# Shaping a minibinder against ClpS

A methionine sits in the middle of a binding site on ClpS, the ATP-dependent Clp protease adapter protein from Rhizobiaceae. Its flexible, sulfur-containing side chain projects from a helix, among nonpolar neighbours and several charged residues. We follow a 94-residue minibinder as it is mutated against this surface.

Target sequence: MAGDTTLTPKTTTKPKLERPKLYKVMLVNDDYTPREFVTMVLKAVFRMSEDTGRRVMMTAHQMGVAVVVVCTKDIAETKATEAIDLAKEAGFPLMFTTEPEE

Starting binder: MDEERLRERVEEFRKTPGLRAFLVFLRLGVSQGESVEQMVSHVRGFARDESYSEEDKRKVREAIRVIQRFADTRGDEAVLSFLRDLFREFRRER

Modelled complex:
Amino acid sequence: MAGDTTLTPKTTTKPKLERPKLYKVMLVNDDYTPREFVTMVLKAVFRMSEDTGRRVMMTAHQMGVAVVVVCTKDIAETKATEAIDLAKEAGFPLMFTTEPEE
Amino acid sequence: MDEERLRERVEEFRKTPGLRAFLVFLRLGVSQGESVEQMVSHVRGFARDESYSEEDKRKVREAIRVIQRFADTRGDEAVLSFLRDLFREFRRER
């Protein structure tokens, strides 16, 4: 089985454009923010239905965190900040974080 | 009357730091298209939290009564439209 000399021309292509790096927005469970408030924020900021918002809220309760949305970095940071600011206005420690989807 | 009373109740939430959560609940409920019944239910359930003083709970109950009376006399859409306009007004004052 000597000498595989298959000469395959290296395809000359323009550099592949990488897609924008995606980020997760994570809902972090806490013991002080009422469940109804968490659900309302998920609906208002992240456009979830009532059912989806409750399921995400319960996932965070059960697992400690839940993925809310995956999007570009700028959008993720903007939405997380909006949600955190609503919580601050209401007097709750509710936290959303962003992290790369890798 | 109904509009004046509701404005007074909402202004009280706006000016009282411990009651701002209820302002946020009402504002989000209007923006999300909740019915008056849904909004009242959320506010009432939230007010059961033991961290609120009896005075604060009384203020919330009074706001609920005003909202419900307004809806009874003028219909749900009148309440929602008034709140929508009021929150738009608050935004311009900032």

Every complex here is a predicted structure, and every effect on binding is computed from it rather than measured.

At the start, binder helix 2 supplies most of the interface. Its Ala21, Val24, Phe25 and Leu28 cover a target patch that includes Phe37, Met40, Leu86 and Ala90, while its Arg27 forms a salt bridge with target Glu89. From helix 3, binder Phe46 meets target Pro34 and Phe92.

## 1. Gln38Glu

Once Gln38Glu is made, the predicted interaction stays about as it is in the starting design. This helix 3 position makes no lasting contact with ClpS as either an amide or an acid, so the new charge has no evident partner. We keep the starting design.

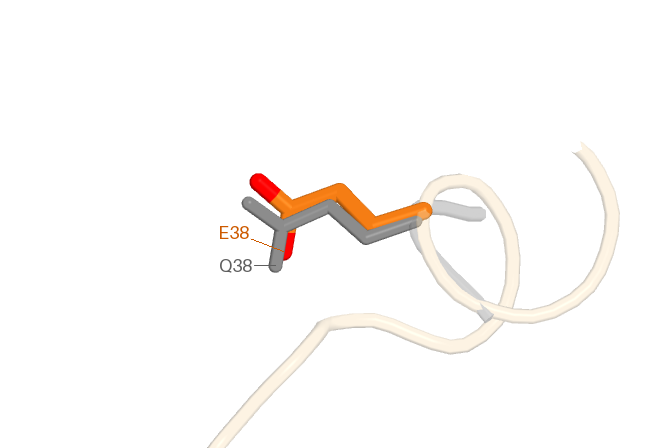
Gln38Glu, with the old binder overlaid on the new pose: the old side chain is gray, the new one orange, and no target residue (blue in close-ups) is near enough to draw. Throughout, dashed lines are the polar contacts of just the one model drawn; the text counts only contacts that most of the models share.

## 2. Met1Ser and Gln32Ile

The binder bearing Met1Ser and Gln32Ile is predicted to engage the target far more tightly than the starting design does. Binder position 1 stays off the interface. On helix 2, Gln32 reaches only target Ala44, whereas Ile32 also lies against Met40 and Lys43. A branched hydrocarbon plausibly suits the methionine and the lysine's nonpolar stem better than an amide does, although neither mutation is tested alone. Both are carried forward.

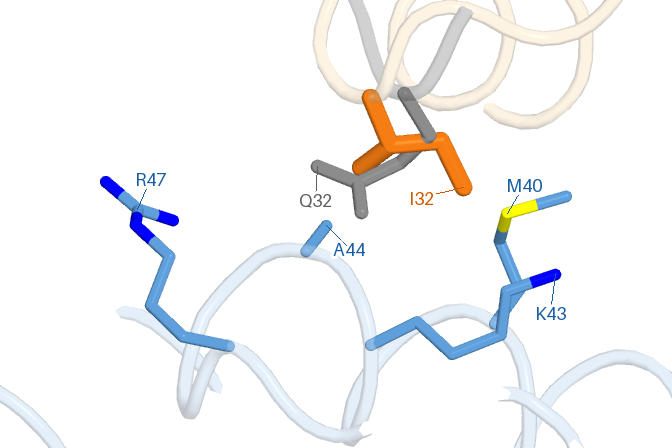
Gln32Ile with target Met40, Lys43, Ala44 and Arg47.

## 3. Glu34Asp and Gln38Glu

For Glu34Asp with Gln38Glu, binding is expected to fall. The shorter acid at binder loop position 34 keeps the salt bridge to target Lys43, position 38 remains unengaged, and binder His42 gains contact with target Met40. Since Gln38Glu alone changes little in step 1, suspicion falls on Glu34Asp, but the contacts do not explain the loss. We discard the pair.

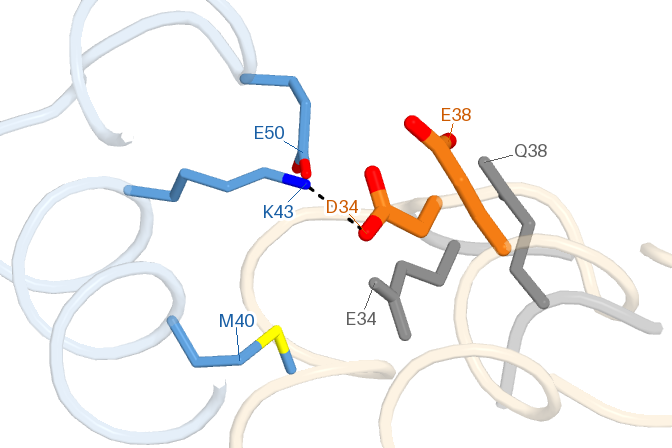
Glu34Asp and Gln38Glu with target Met40, Lys43 and Glu50.

## 4. Ile32Met and Phe46Tyr

The variant with Ile32Met and Phe46Tyr is predicted to bind worse than the best design so far. Binder Met32 still meets target Met40, Lys43 and Ala44, and binder Tyr46 still meets target Pro34 and Phe92. Binder His42 again reaches target Met40. Methionine's flexibility or tyrosine's polar hydroxyl could carry a cost, but we cannot separate the two. Neither is kept.

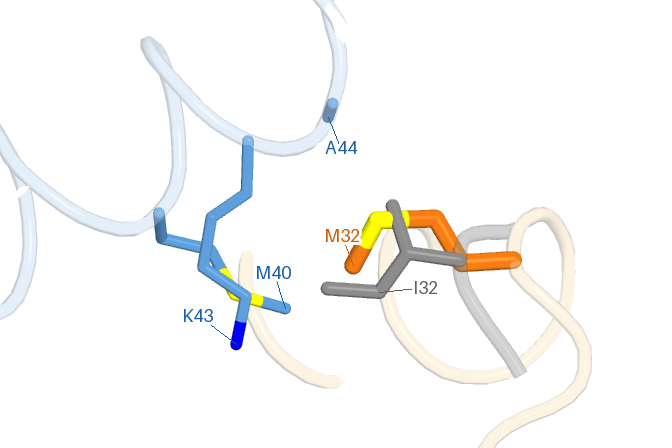
Ile32Met beside target Met40, Lys43 and Ala44.

## 5. Asp49Glu and Arg91Ala

With Asp49Glu and Arg91Ala in place, the design is expected to bind more readily. On binder helix 3, Asp49 has no stable partner, but Glu49, one methylene longer, rests against target Pro34. Binder position 91, on helix 5, is out of contact before and after. The added reach is the likelier explanation, though the gain belongs to the pair. Both mutations stay.

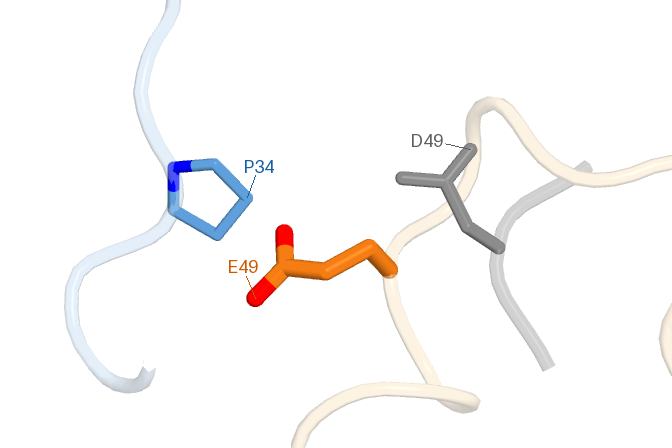
Asp49Glu beside target Pro34.

## 6. Leu28Val

Following Leu28Val, predicted binding is reduced. From binder helix 2, leucine spans target Met40, Ala44 and Leu86; the shorter valine gives up Ala44. Nearby, binder Val24 picks up target Leu86, while binder Ala21 loses target Ala90. Valine seems to fill this nonpolar space less well, so we retain leucine.

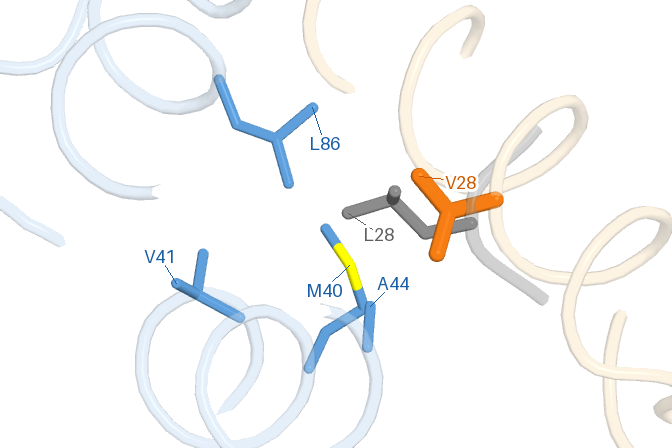
Leu28Val among target Met40, Val41, Ala44 and Leu86.

## 7. Leu28Tyr and Tyr52Ile

Once Leu28Tyr and Tyr52Ile are made, the predicted interaction is severely undermined. The binder cannot be placed reliably on ClpS, so its new contacts are unknown. A bulky phenol may not fit where binder Leu28 sits, but the loop residue Tyr52, which grazes target Phe92, changes too. Both mutations are dropped.

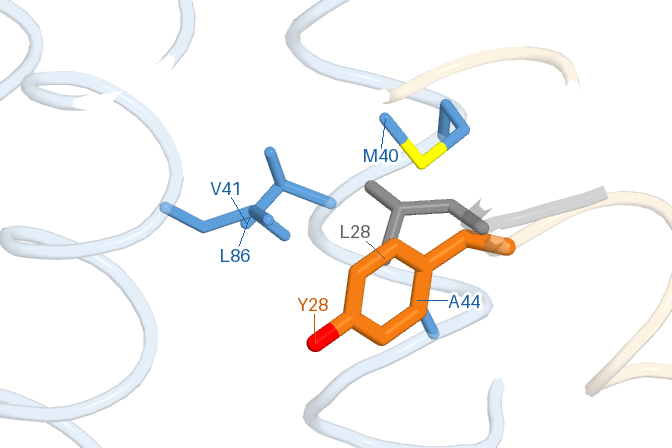
Leu28Tyr with target Met40, Val41, Ala44 and Leu86.

## 8. Leu28Ile

The binder bearing Leu28Ile is modelled as engaging the target far less tightly than the best design so far. Isoleucine keeps target Met40 and Ala44 but loses Leu86. Binder Ala21 again leaves target Ala90, and a new hydrogen bond from binder His42 to target Glu36 does not compensate.

Leucine and isoleucine are isomers, which points to shape as the cause. Like valine, isoleucine branches next to the backbone, whereas leucine branches one carbon farther out. Leucine stays.

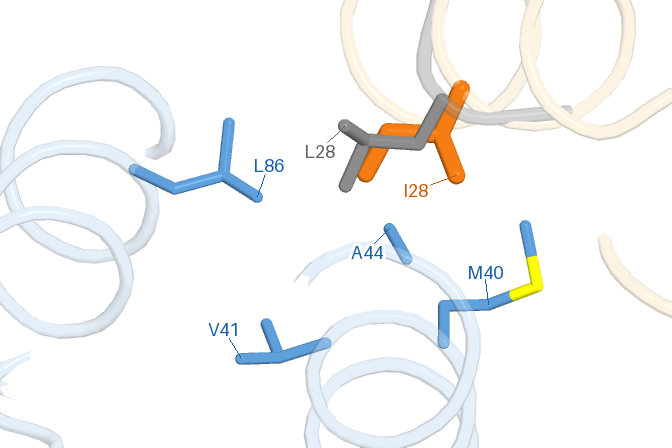
Leu28Ile among target Met40, Val41, Ala44 and Leu86.

## 9. Gly45Ala

For Gly45Ala, binding is expected to rise. On binder helix 3, glycine only brushes target Glu36, while alanine's methyl group settles against it. Binder Glu49 also gains a hydrogen bond to the backbone of target Arg35. Alanine favors helices more than glycine does, so it may both fill a small gap and steady this segment. We carry it forward.

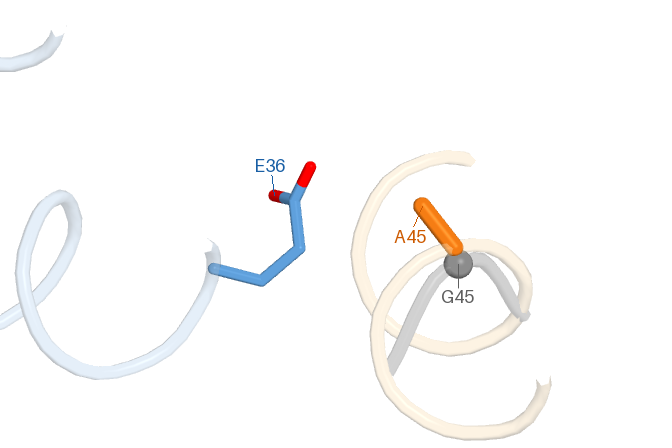
Gly45Ala beside target Glu36.

## 10. Val24Leu

The Val24Leu variant is predicted to bind worse. Either side chain at this helix 2 position touches target Phe37, Glu89 and Ala90, but the surroundings shift. Binder Ala21 loses target Ala90, and target Glu50 gains a hydrogen bond from binder His42 while coming near the like-charged binder Glu34. The larger leucine may nudge the helix out of place. We keep valine.

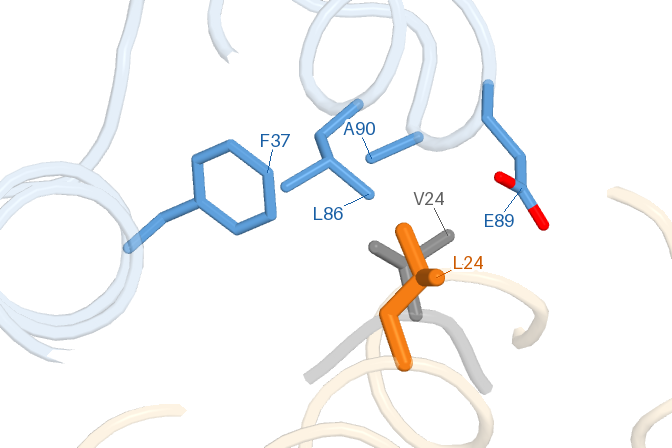
Val24Leu with target Phe37, Leu86, Glu89 and Ala90.

## 11. Ile32Asp and Phe46Asn

With Ile32Asp and Phe46Asn, the design is expected to bind far less readily. In the best design so far, Ile32 touches target Lys43 and Ala44; Asp32 holds neither. Binder Phe46 spans target Pro34, Glu36, Phe37 and Phe92, of which Asn46 retains only Glu36.

Binder Arg20 and His42 find new contacts, but Ala21 loses target Ala90 and Glu49 loses its bond to target Arg35. Stripping hydrophobic cover from two places probably explains the drop, in unknown proportions. Both mutations are rejected.

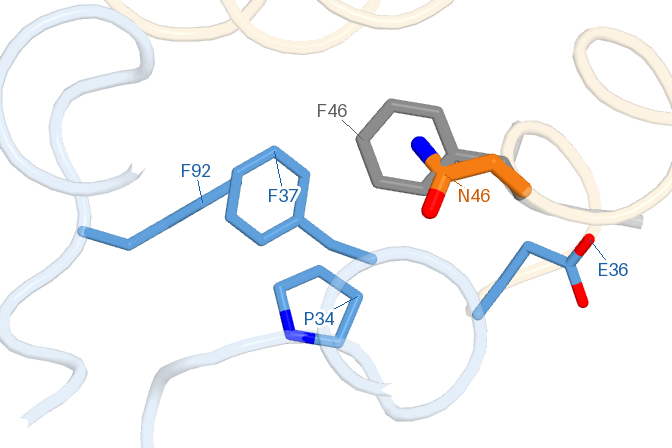
Phe46Asn with target Pro34, Glu36, Phe37 and Phe92.

## 12. Arg27Leu

Following Arg27Leu, computed binding is greatly reduced. Binder helix 2 trades its salt bridge to target Glu89 for a glancing touch on Leu86. On binder helix 3, Phe46 loses target Glu36 and Glu49 loses its bond to target Arg35, although His42 gains one to Glu36. The charge pair appears to help position the whole binder, so arginine remains.

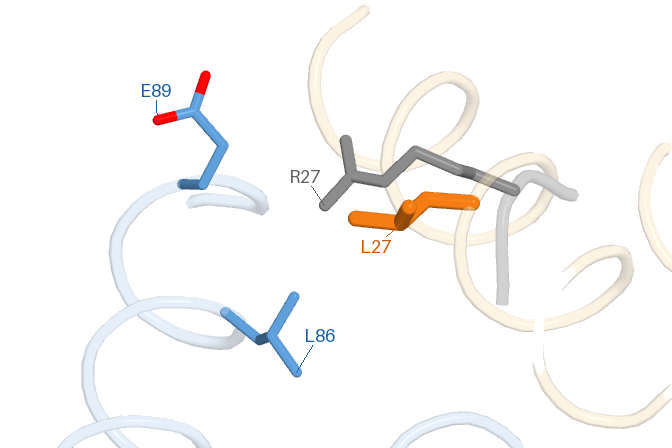
Arg27Leu near target Leu86 and Glu89.

## 13. Arg27Met and Glu34Gly

Once Arg27Met and Glu34Gly are made, the modelled interaction is sharply weakened. The salt bridges to target Glu89 and Lys43 both vanish, and neither new residue holds a contact. Binder Leu28 gains target Val41, and binder Ile32 and His42 reach target Met40, without making up the difference. This agrees with step 12, though glycine's share is unknown. Neither mutation is kept.

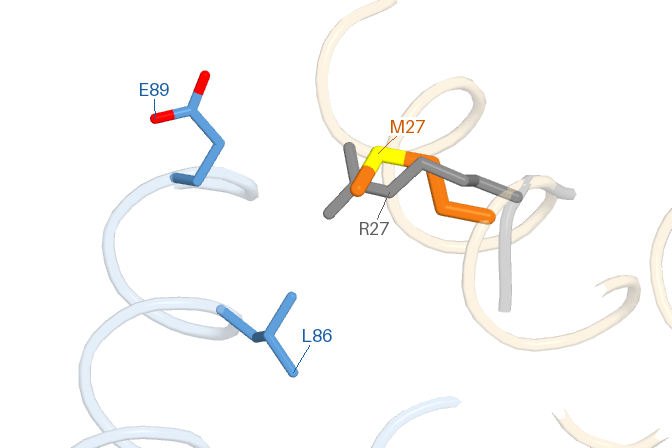
Arg27Met with target Leu86 and Glu89.

## 14. Glu50Met

The binder bearing Glu50Met is predicted to engage the target more tightly than the best design so far. This binder loop residue switches from target Pro34 to Phe92, and methionine's favorable fit against aromatic rings is a plausible reason for the gain. The target's own Glu50 also bonds to binder His42 and approaches binder Glu34, but both changes accompany a loss in step 10, making them a weaker explanation. We adopt the methionine.

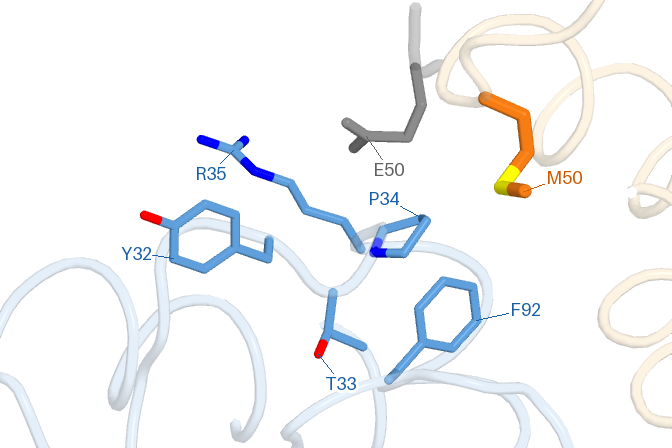
Glu50Met with target Tyr32, Thr33, Pro34, Arg35 and Phe92.

## 15. Ala45Tyr

For Ala45Tyr, binding is expected to fall steeply. Despite its size, tyrosine only skims target Glu36, where alanine sits snugly. Binder Phe46 loses Glu36 too, binder His42 moves its hydrogen bond from target Glu50 to Glu36, and binder Glu34 draws away from target Glu50. Together with step 9, this suggests room for a methyl group but not a ring. Alanine stays.

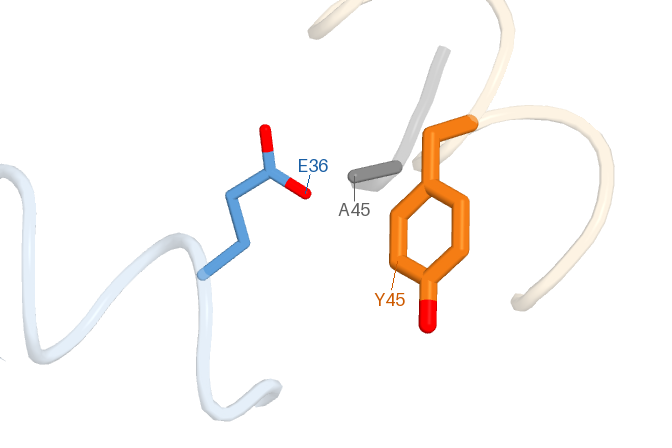
Ala45Tyr beside target Glu36.

## 16. Phe25Val and Glu34Arg

The variant with Phe25Val and Glu34Arg is predicted to bind about the same. Binder Val25 keeps target Phe37 and Met40 but loses Glu36. Binder Arg34 has no lasting partner, which removes both the salt bridge to target Lys43 and the repulsion from target Glu50.

Among the binder's other shifts, Leu28 exchanges target Ala44 for Phe37, and Ile32 regains target Met40. Gains and losses may cancel, so we cannot call either mutation harmless alone. The pair is not adopted.

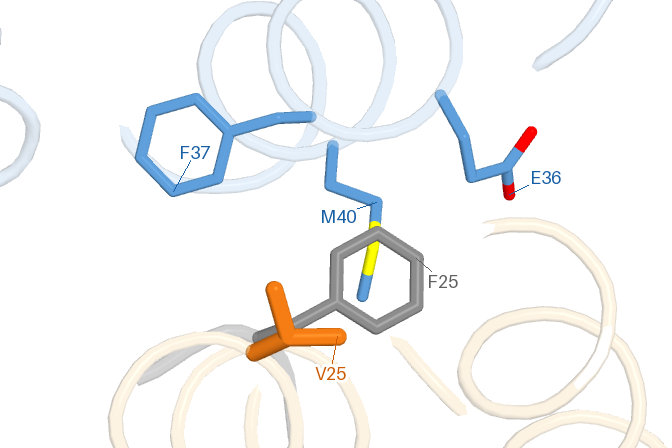
Phe25Val with target Glu36, Phe37 and Met40.

## 17. Arg94Gln

With Arg94Gln, the design is expected to bind much as before. The binder's C-terminal arginine has only a marginal contact with target Glu89, and glutamine has none that persists. Unlike binder Arg27, this arginine forms no salt bridge there, which probably makes it dispensable. The best design so far is unchanged.

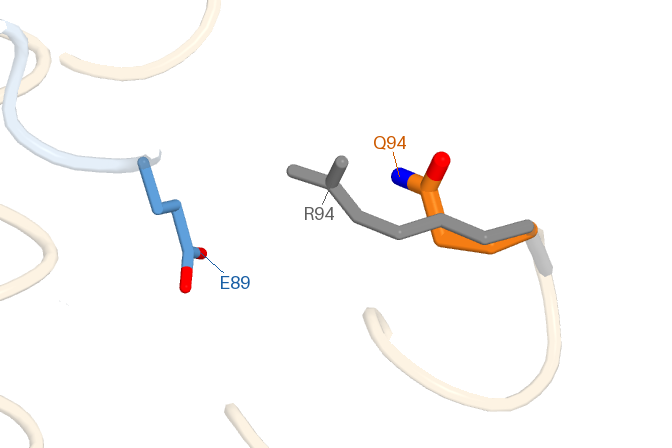
Arg94Gln with target Glu89.

## 18. Glu49Gln

Following Glu49Gln, predicted binding is essentially unaltered. Binder Gln49 keeps the contact with target Pro34 and the hydrogen bonds to the backbone of Arg35 and Glu36. It leans on Glu36 instead of Arg35 and no longer places a negative charge beside that acid. Length and hydrogen bonding seem to matter more here than charge. We retain glutamate.

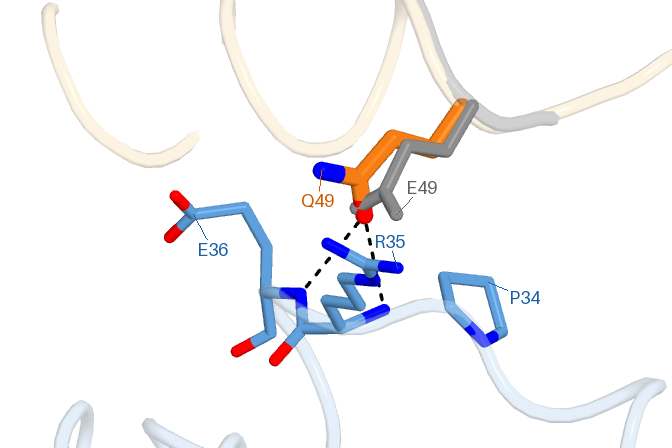
Glu49Gln with target Pro34, Arg35 and Glu36.

## 19. Ser31Ile

Once Ser31Ile is made, the predicted interaction is roughly preserved. Both residues at this helix 2 position merely graze target Ala44. Binder Leu28 adds target Phe37 and Val41, and binder Ile32 adds Met40, without a clear benefit. Position 31 may be too peripheral to reward extra hydrocarbon, and serine stays.

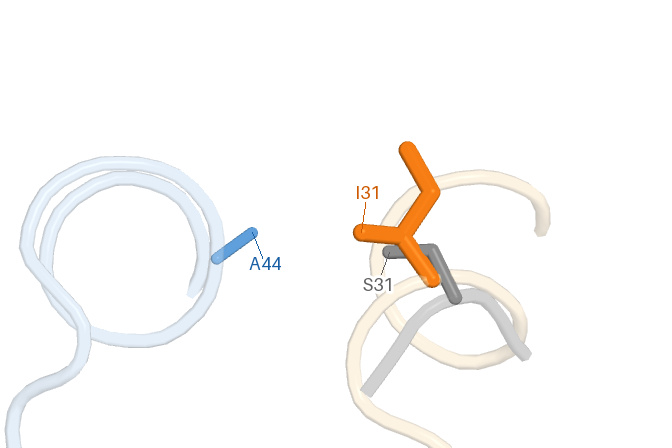
Ser31Ile near target Ala44.

## What ClpS wants from a binder

The best design overall comes from step 14. It carries Met1Ser, Gln32Ile, Gly45Ala, Asp49Glu, Glu50Met and Arg91Ala, has a confidently modelled interface, and is predicted to bind far better than the starting design.

Final binder: SDEERLRERVEEFRKTPGLRAFLVFLRLGVSIGESVEQMVSHVRAFAREMSYSEEDKRKVREAIRVIQRFADTRGDEAVLSFLRDLFREFARER

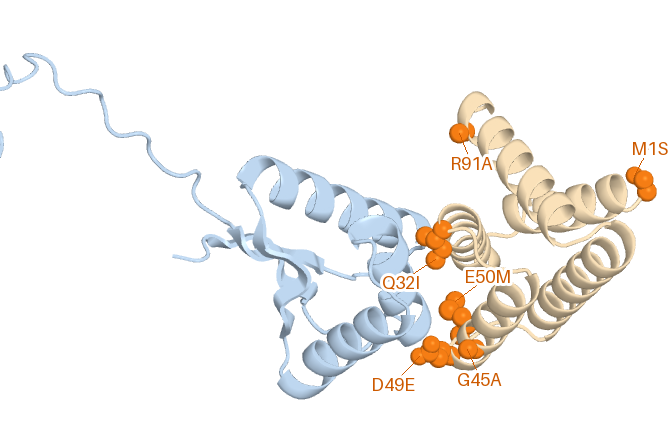
The whole final complex, with ClpS pale blue, the binder pale orange and the side chains that differ from the start as orange spheres.

On binder helix 2, the predictions favor a precisely shaped nonpolar face over target Phe37, Met40, Ala44, Leu86 and Ala90. Alongside Ala21 and Phe25, this means valine rather than leucine at 24, and leucine rather than valine or isoleucine at 28. Isoleucine appears best at 32, although all the evidence there comes from paired mutations.

At the edge of that face, the predictions favor keeping binder Arg27 opposite target Glu89, since both variants lacking it fare far worse. The case for binder Glu34 opposite target Lys43 is less clear, because one paired variant loses that bridge at no net cost.

Along binder helix 3 and the following loop, they favor a small alanine at 45 and methionine at 50 against target Phe92. Paired mutations also point to phenylalanine at 46 and a side chain longer than aspartate at 49, where glutamate and glutamine reach the target backbone and perform alike.

The changes to avoid are extra bulk at binder positions 24 and 45, branching next to the backbone at 28, loss of arginine at 27, and probably small polar residues at 32 and 46. Mutations at the outlying positions 31, 38 and 94 make little predicted difference.